The target was sulfiredoxin, with the sequence: MTESVDNFSIHGNSSKEVYDVPLSAINRPLPSALERSKVDEMKQKLNDPSHDLDLTPIDVHHVRYKDEDYYFAFGGCHRWAAHKELERPTIRAKLIETPPSVINSYLGASSPFKK

The starting binder was a nanobody, numbered here sequentially along its chain: QVQLVESGGGVVQPGRSLRLSCAASGFIFDVRLMGWYRQAPGKQRELVASINGDGGETNYADSVKGRFTISRDNSKNTMYLQMNSLKPEDTAVYYCAKISIVARGLKYEYWGQGTQVTVSS

A model of the two together, with the target as the first chain:
């Protein structure tokens, strides 16, 4: 079925849908520079039910490769660290459909999709 | 083709330890969420532990926390489960699993043939 494409649709390239993604499914292959005060601020928001939805979802690259799904995050390091320190099982994420070649450009020889 | 081969099961007395291994092939192991599941007779399969691609994120069922440790060696495409202080309640077939998260957060598991762990007096 074809649906409207003006604002958004449920087609696979919709980057506006937000998902609860397990932290354990997300690979973060690049180092992060964390500011303690920013991490602490985000932890406070996460622990406050009236403000926990104020955190912007992180961007997660969804890569389909040889019939398998892989997930990568390159940004959102403070939100990530806050979730990890609070031992949260999931993080709100906007999925970005990403071809393997883009990951190859980010990671070069370290890319898992080098072939 | 994906292959997951479990080993290391056996019969042990309560309080003893076992280490399970899972040899994996047919997919990119070092960026794949993996886990151990178990199924006791007459019960549903349950997640025991999971581990992300680089090993930095692990999760455990409450019943095994502090006793079991999941780990991986990405250079050998192998995942492990160290099971300490084993109890008769841990008796089950243990399955190595490749865990996929698909659109809308649906979880899909692919697992091997399993290895039997029996804890008895």

All structures and changes in binding were computed from modelled interfaces, and none was measured.

## Variant 1: position 104

R104->M, in the binder's CDR3, left predicted binding essentially unchanged. The arginine had rested against target Y19, whereas methionine only grazed target I10. Elsewhere, the backbones of binder V102 and A103 gained hydrogen bonds to target Y71, and binder L33 lost contact with target A25. These gains and losses may have cancelled. The starting design remained the reference, the best design so far and the basis for the next change.

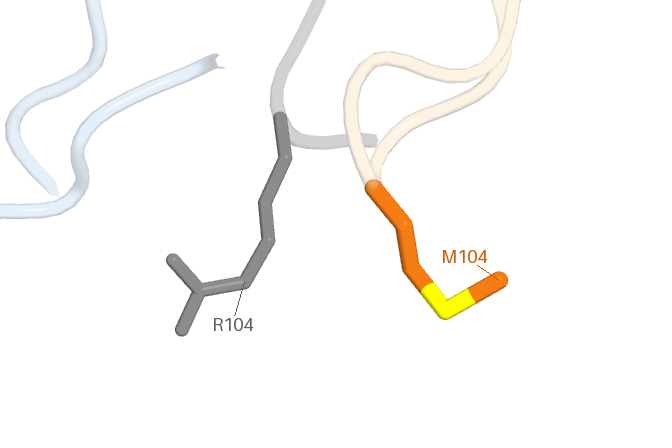
R104->M is shown with the old binder overlaid on the new pose, the old side chain gray and the new one orange; target residues, otherwise blue, are too distant to appear. Dashes in these pictures mark polar contacts in a single prediction; only those that persist from model to model count as bonds in the text.

## Variant 2: position 31

With V31->L in CDR1, the binder was predicted to bind better. Both residues made a backbone hydrogen bond to target N27 and lay against target N27, Y70, F72 and P112, while binder L33 lost its contact with target A25. Since position 31 kept the same partners, the longer leucine probably filled this largely hydrophobic site more completely. This variant became the reference.

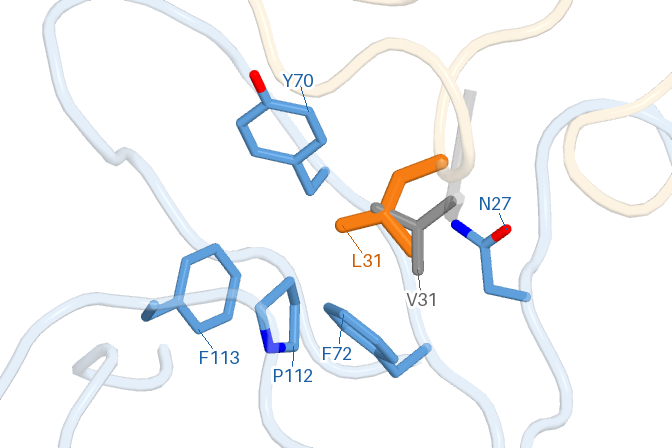
V31->L is shown among target N27, Y70, F72, P112 and F113.

## Variant 3: position 28

I28->S, also in CDR1, lowered predicted affinity sharply and was discarded. Isoleucine had nestled among the rings of target Y65, Y70, P112 and F113, with its backbone hydrogen-bonded to Y70. The serine variant could not be placed reliably on the target, so its contacts were unknown. A small polar side chain presumably could not replace that hydrophobic packing.

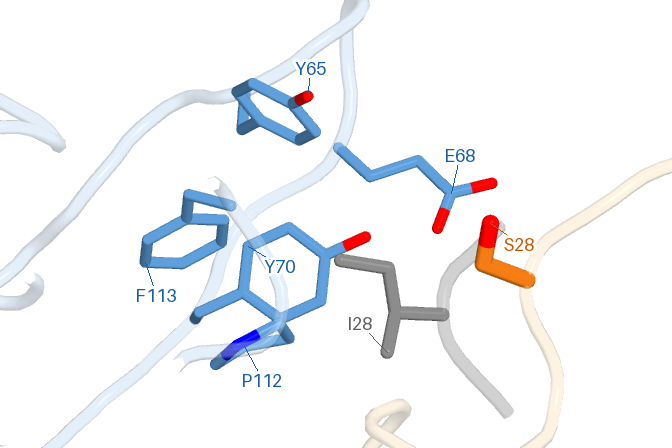
I28->S is shown with target Y65, E68, Y70, P112 and F113.

## Variant 4: position 28

After I28->Y, computed binding fell far below that of the reference, and again no dependable binding arrangement emerged. Tyrosine can pack well against aromatic rings, but it may have been too bulky or too polar for the space between target Y65, Y70, P112 and F113. Together with serine, it suggested a need for a medium-sized aliphatic side chain. Binder I28 was kept.

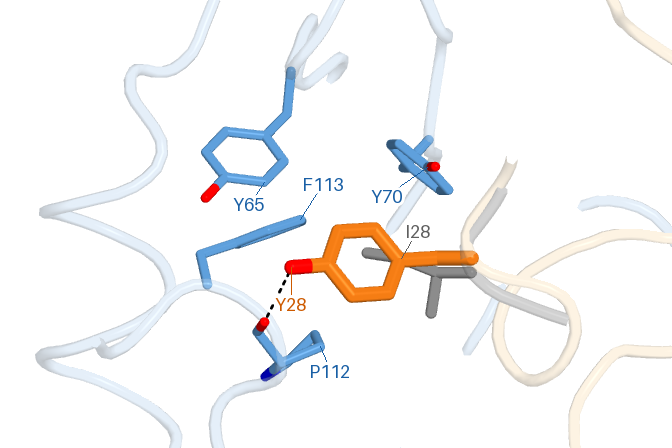
I28->Y is shown beside target Y65, Y70, P112 and F113.

## Variant 5: position 106

The CDR3 change L106->V made no appreciable difference to predicted affinity, and the reference stood. Leucine had leaned on N7, in a target loop, while the shorter valine had no consistent partner. That contact between a hydrocarbon side chain and a polar residue apparently contributed little.

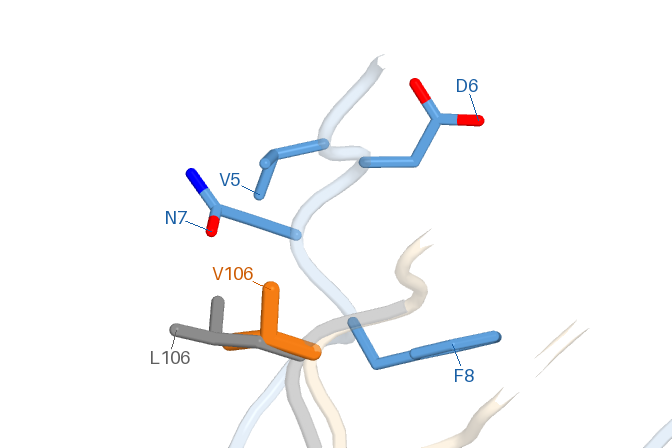
L106->V is shown near target V5, D6, N7 and F8.

## Variant 6: position 27

F27->Y in CDR1 was expected to hurt binding and was not kept. Phenylalanine had packed against E68, on a target strand; tyrosine lost this contact and only brushed target Y70. The added hydroxyl may have been hard to accommodate where the ring had sat.

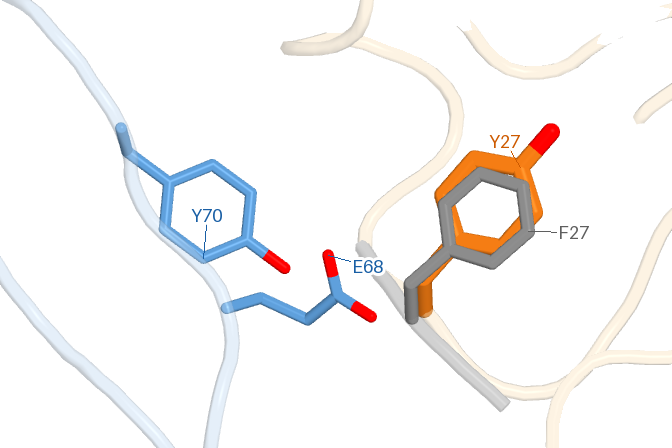
F27->Y is shown with target E68 and Y70.

## Variant 7: positions 32 and 106

R32->N + L106->E, in CDR1 and CDR3, reduced predicted binding. Binder R32 had formed a salt bridge with target E68, hydrogen-bonded to the backbone of target D69 and lain against target Y70. The short, neutral asparagine kept only a faint contact with Y70. Binder E106 lacked leucine's contact with target N7, the pose shifted, and the backbone of binder V102 gained a hydrogen bond to target Y71. Losing the arginine's interactions was a plausible cause, although the changes were not separated. Neither was carried forward from this variant.

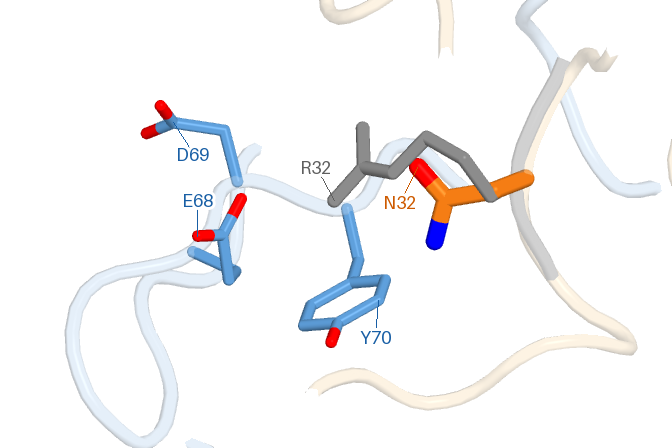
R32->N is shown alongside target E68, D69 and Y70.

## Variant 8: position 57

Computed binding went up with E57->I in CDR2. Glutamate had contacted target S24 and formed a salt bridge with target K84. In a shifted pose, isoleucine lay against target L23, S24, W80 and K84, all in helices. Covering the nonpolar surfaces of leucine, tryptophan and the lysine's carbon chain seemed to be worth more than the ion pair, which must compete with water. This variant became the reference.

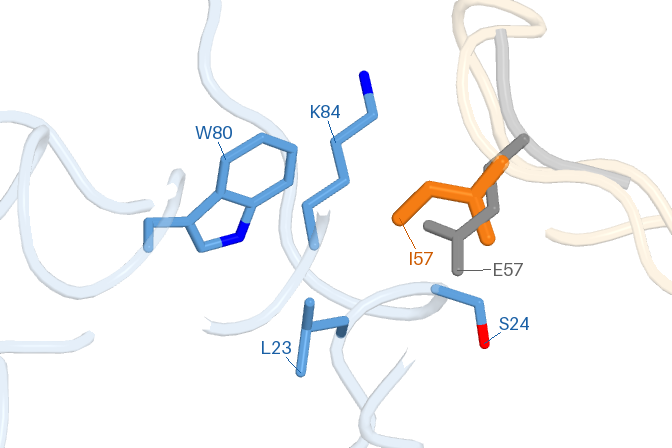
E57->I is shown among target L23, S24, W80 and K84.

## Variant 9: position 57

I57->L gave about the same predicted affinity, so isoleucine stayed. Leucine preserved the packing against target L23, W80 and K84, though not against S24. This patch appeared to reward hydrophobic character without being particular about where the side chain branched.

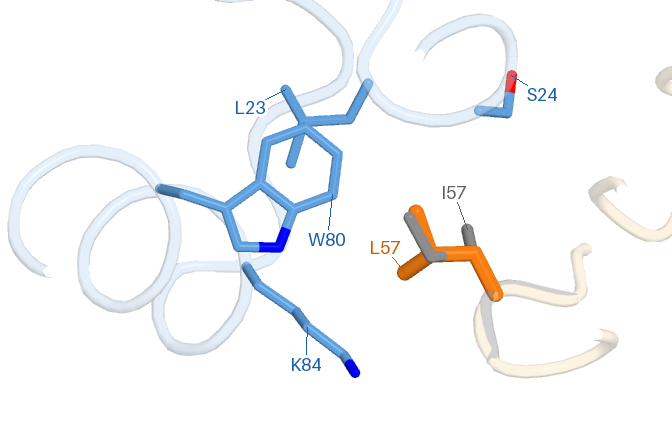
I57->L is shown with target L23, S24, W80 and K84, with the old binder overlaid on the new pose.

## Variant 10: positions 32 and 101

The variant carrying R32->N + I101->F, in CDR1 and CDR3, was predicted to bind worse and was set aside. Asparagine again gave up the bonds to target E68 and D69 and scarcely reached Y70. Binder F101 retained isoleucine's contacts with target P22 and A25 and its backbone hydrogen bond to target Y71, and also packed against that tyrosine. The lost contacts pointed to position 32, although its effect was not isolated.

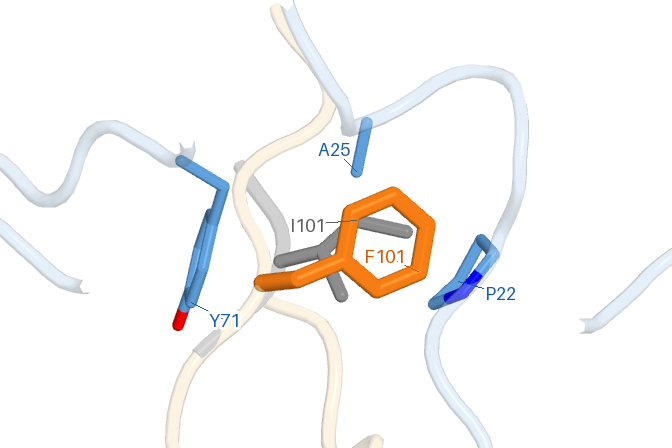
I101->F is shown beside target P22, A25 and Y71.

## Variant 11: position 103

Predicted binding held steady after A103->V in CDR3, and the reference was retained. Alanine had made a backbone hydrogen bond to target Y71, whereas valine packed against target Y19 and L95. The added hydrophobic contact may simply have offset the lost bond.

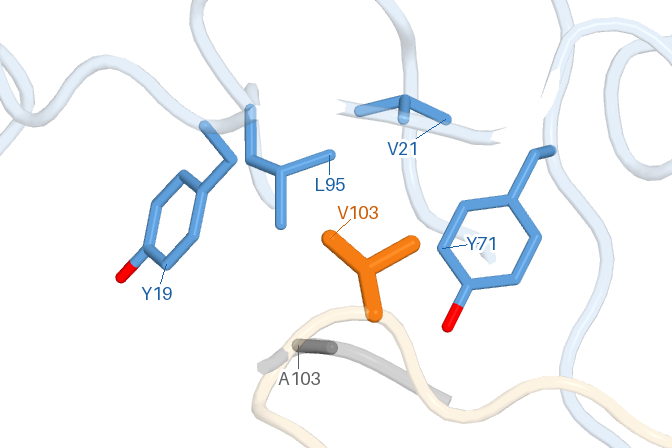
A103->V is shown with target Y19, V21, Y71 and L95.

## Variant 12: positions 33 and 102

L33->G + V102->L, in CDR1 and CDR3, had little effect on computed binding and was not adopted. Glycine kept only a trace of leucine's contact with target S24, and position 102 lost its marginal contacts with target D69 and Y71.

The pose also moved. Binder I99 now met target P22, and binder I101 reached target V21 and L95 but lost its hydrogen bond to Y71. Binder I28 and I57 parted from target P112 and S24, respectively. The interface seemed to have traded contacts of similar worth.

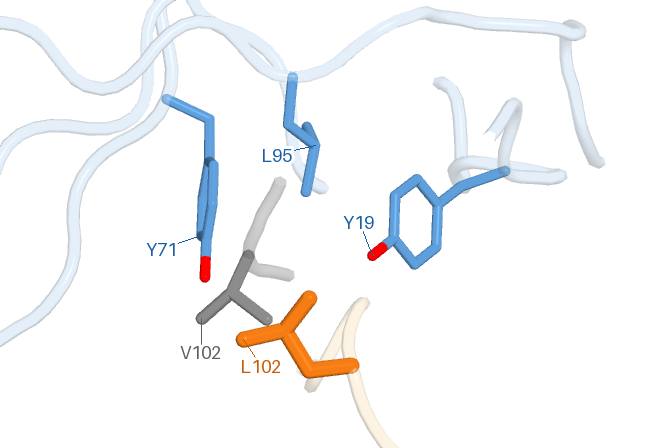
V102->L is shown near target Y19, Y71 and L95, with the old binder overlaid on the new pose.

## Variant 13: positions 101 and 106

I101->F + L106->E, both in CDR3, improved predicted binding, and the pair entered the reference. Binder F101 kept the contacts with target P22 and A25 and the backbone hydrogen bond to Y71, while adding packing against target V5, F8 and Y71. Binder E106 lightly touched target N7, where leucine in the previous reference had made no lasting contact.

A larger ring spanning these nonpolar residues offered a plausible explanation, but neither change was tested alone. Each had appeared in a poorer variant alongside R32->N, which strengthened the inference that the arginine mattered.

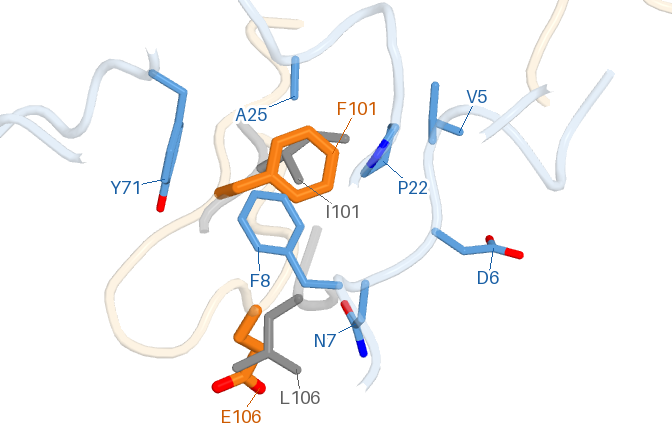
I101->F + L106->E is shown with target V5, D6, N7, F8, P22, A25 and Y71.

## Variant 14: position 106

E106->S was expected neither to help nor to hurt, and glutamate was kept. Serine lost the glancing contact with target N7 and found no stable replacement. The negative charge therefore seemed dispensable, consistent with the earlier tolerance of valine here.

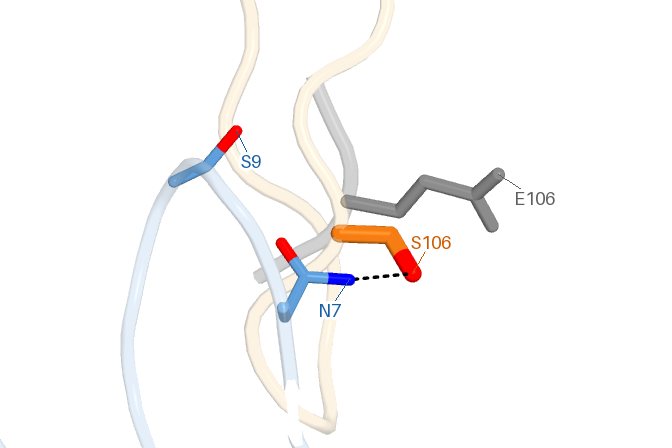
E106->S is shown near target N7 and S9.

## Variant 15: position 56

Predicted affinity was lower with G56->W in CDR2, so glycine remained. Tryptophan lay against target K84, which glycine had hardly reached. Binder L31 also gained contact with target F113, but binder F27 lost its packing against target E68. That loss, or strain from replacing a flexible glycine with a bulky residue, may have outweighed the new contacts.

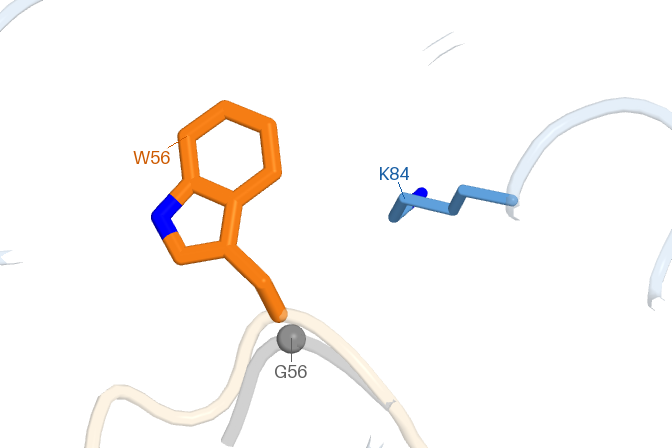
G56->W is shown beside target K84.

## Variant 16: position 100

S100->I in CDR3 sent computed binding down and was dropped. Serine had made slight contact with target E68, whereas isoleucine had no persistent partner. The pose shifted, and binder A103 came against target Y19. A branched hydrophobic residue may have fitted poorly near the carboxylate or disturbed the loop.

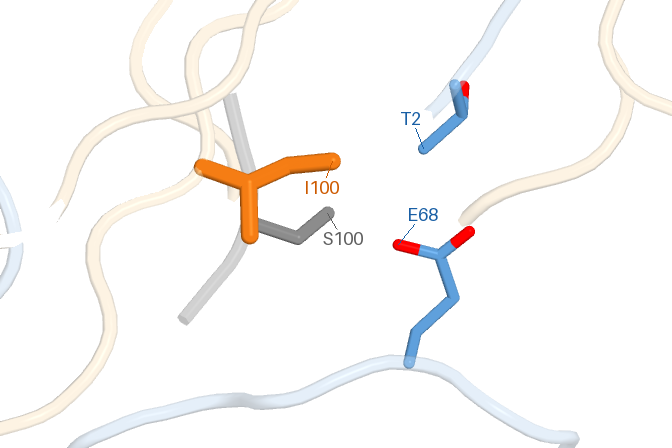
S100->I is shown with target T2 and E68.

## Variant 17: position 31

With L31->T in CDR1, predicted binding was reduced. Threonine preserved the backbone hydrogen bond to target N27 and the packing against Y70 and P112, but no longer packed against N27 or F72. Binder F27 lost contact with target E68, and binder I28 lost its hydrogen bond to target Y70.

A new salt bridge from binder D30 to target K115 and a hydrogen bond from binder N52 to the backbone of target I26 evidently did not compensate. Leucine stayed, having outperformed both valine and threonine, probably through its greater nonpolar reach.

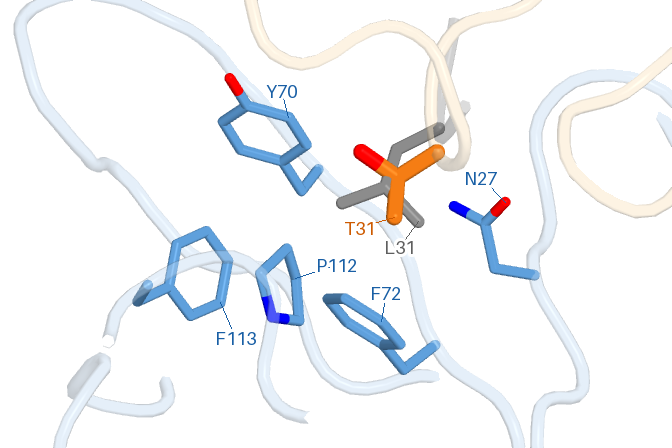
L31->T is shown among target N27, Y70, F72, P112 and F113.

## Variant 18: position 50

The CDR2 change S50->L lowered predicted affinity and was not retained. Serine had only skimmed target V5, and leucine made no sustained contact with the target. So small a difference in contacts did not explain the result.

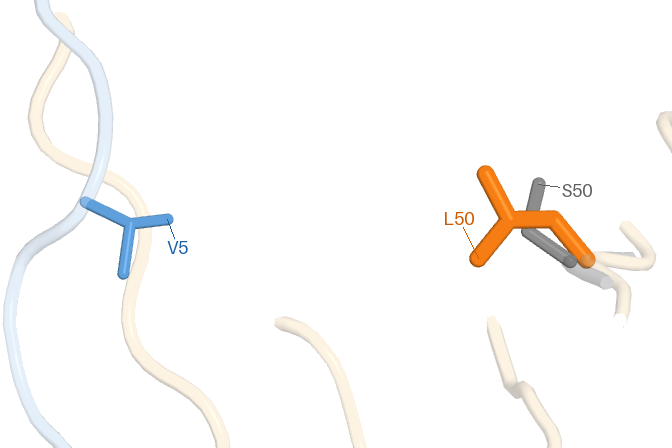
S50->L is shown near target V5.

## Variant 19: position 98

After K98->H in CDR3, the binder was predicted to bind worse, and lysine was kept. Its salt bridge with target E68 had given way to a hydrogen bond. Histidine is shorter and mostly uncharged at neutral pH, which probably made it a poorer partner for the carboxylate.

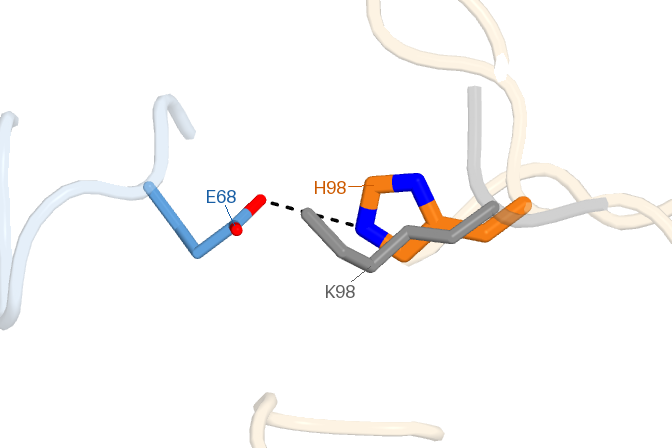
K98->H is shown beside target E68.

## The final design and the target's preferences

The best design overall was variant 13, which carried V31->L + E57->I + I101->F + L106->E and was predicted to bind far better than the starting nanobody. Its interface was modelled with confidence, and its sequence was: QVQLVESGGGVVQPGRSLRLSCAASGFIFDLRLMGWYRQAPGKQRELVASINGDGGITNYADSVKGRFTISRDNSKNTMYLQMNSLKPEDTAVYYCAKISFVARGEKYEYWGQGTQVTVSS

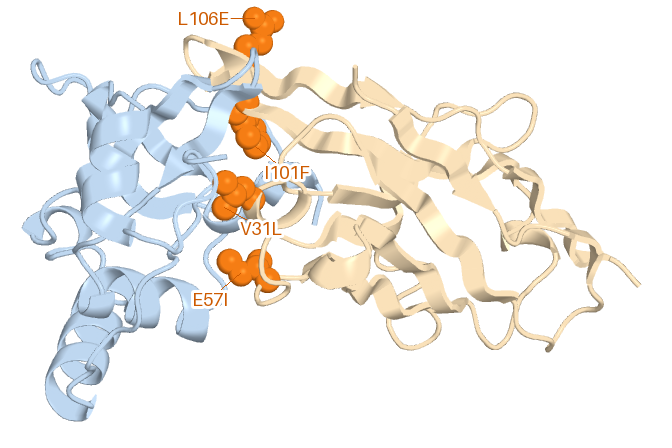
The whole final complex is shown with the target pale blue, the binder pale orange and the side chains that differ from the start as orange spheres.

The predictions favored well-fitted hydrophobic side chains across the binding loops. In CDR1, these were isoleucine at 28, against target Y65, Y70, P112 and F113, and leucine at 31, against target N27, Y70, F72 and P112. In CDR2, either isoleucine or leucine at 57 suited target L23 and W80. In CDR3, phenylalanine at 101 spanned target V5, F8, P22, A25 and Y71, although the predicted gain was seen only together with L106->E.

Around target E68, the predictions favored positive charge from binder K98 and probably R32, with phenylalanine at 27 packed alongside. Hydrogen bonds from the binder backbone completed the interface, linking positions 28 and 31 to target Y70 and N27, positions 101 and 102 to target Y71, and positions 105 and 107 to target F8 and N7.

Binder positions 33, 102, 103, 104 and 106 appeared tolerant of the replacements tried. The changes to avoid, according to the predictions, were serine or tyrosine at 28, a shorter side chain at 31, an added hydroxyl at 27, loss of the positive charges facing target E68, and large hydrophobic residues in place of the small ones at 50, 56 and 100.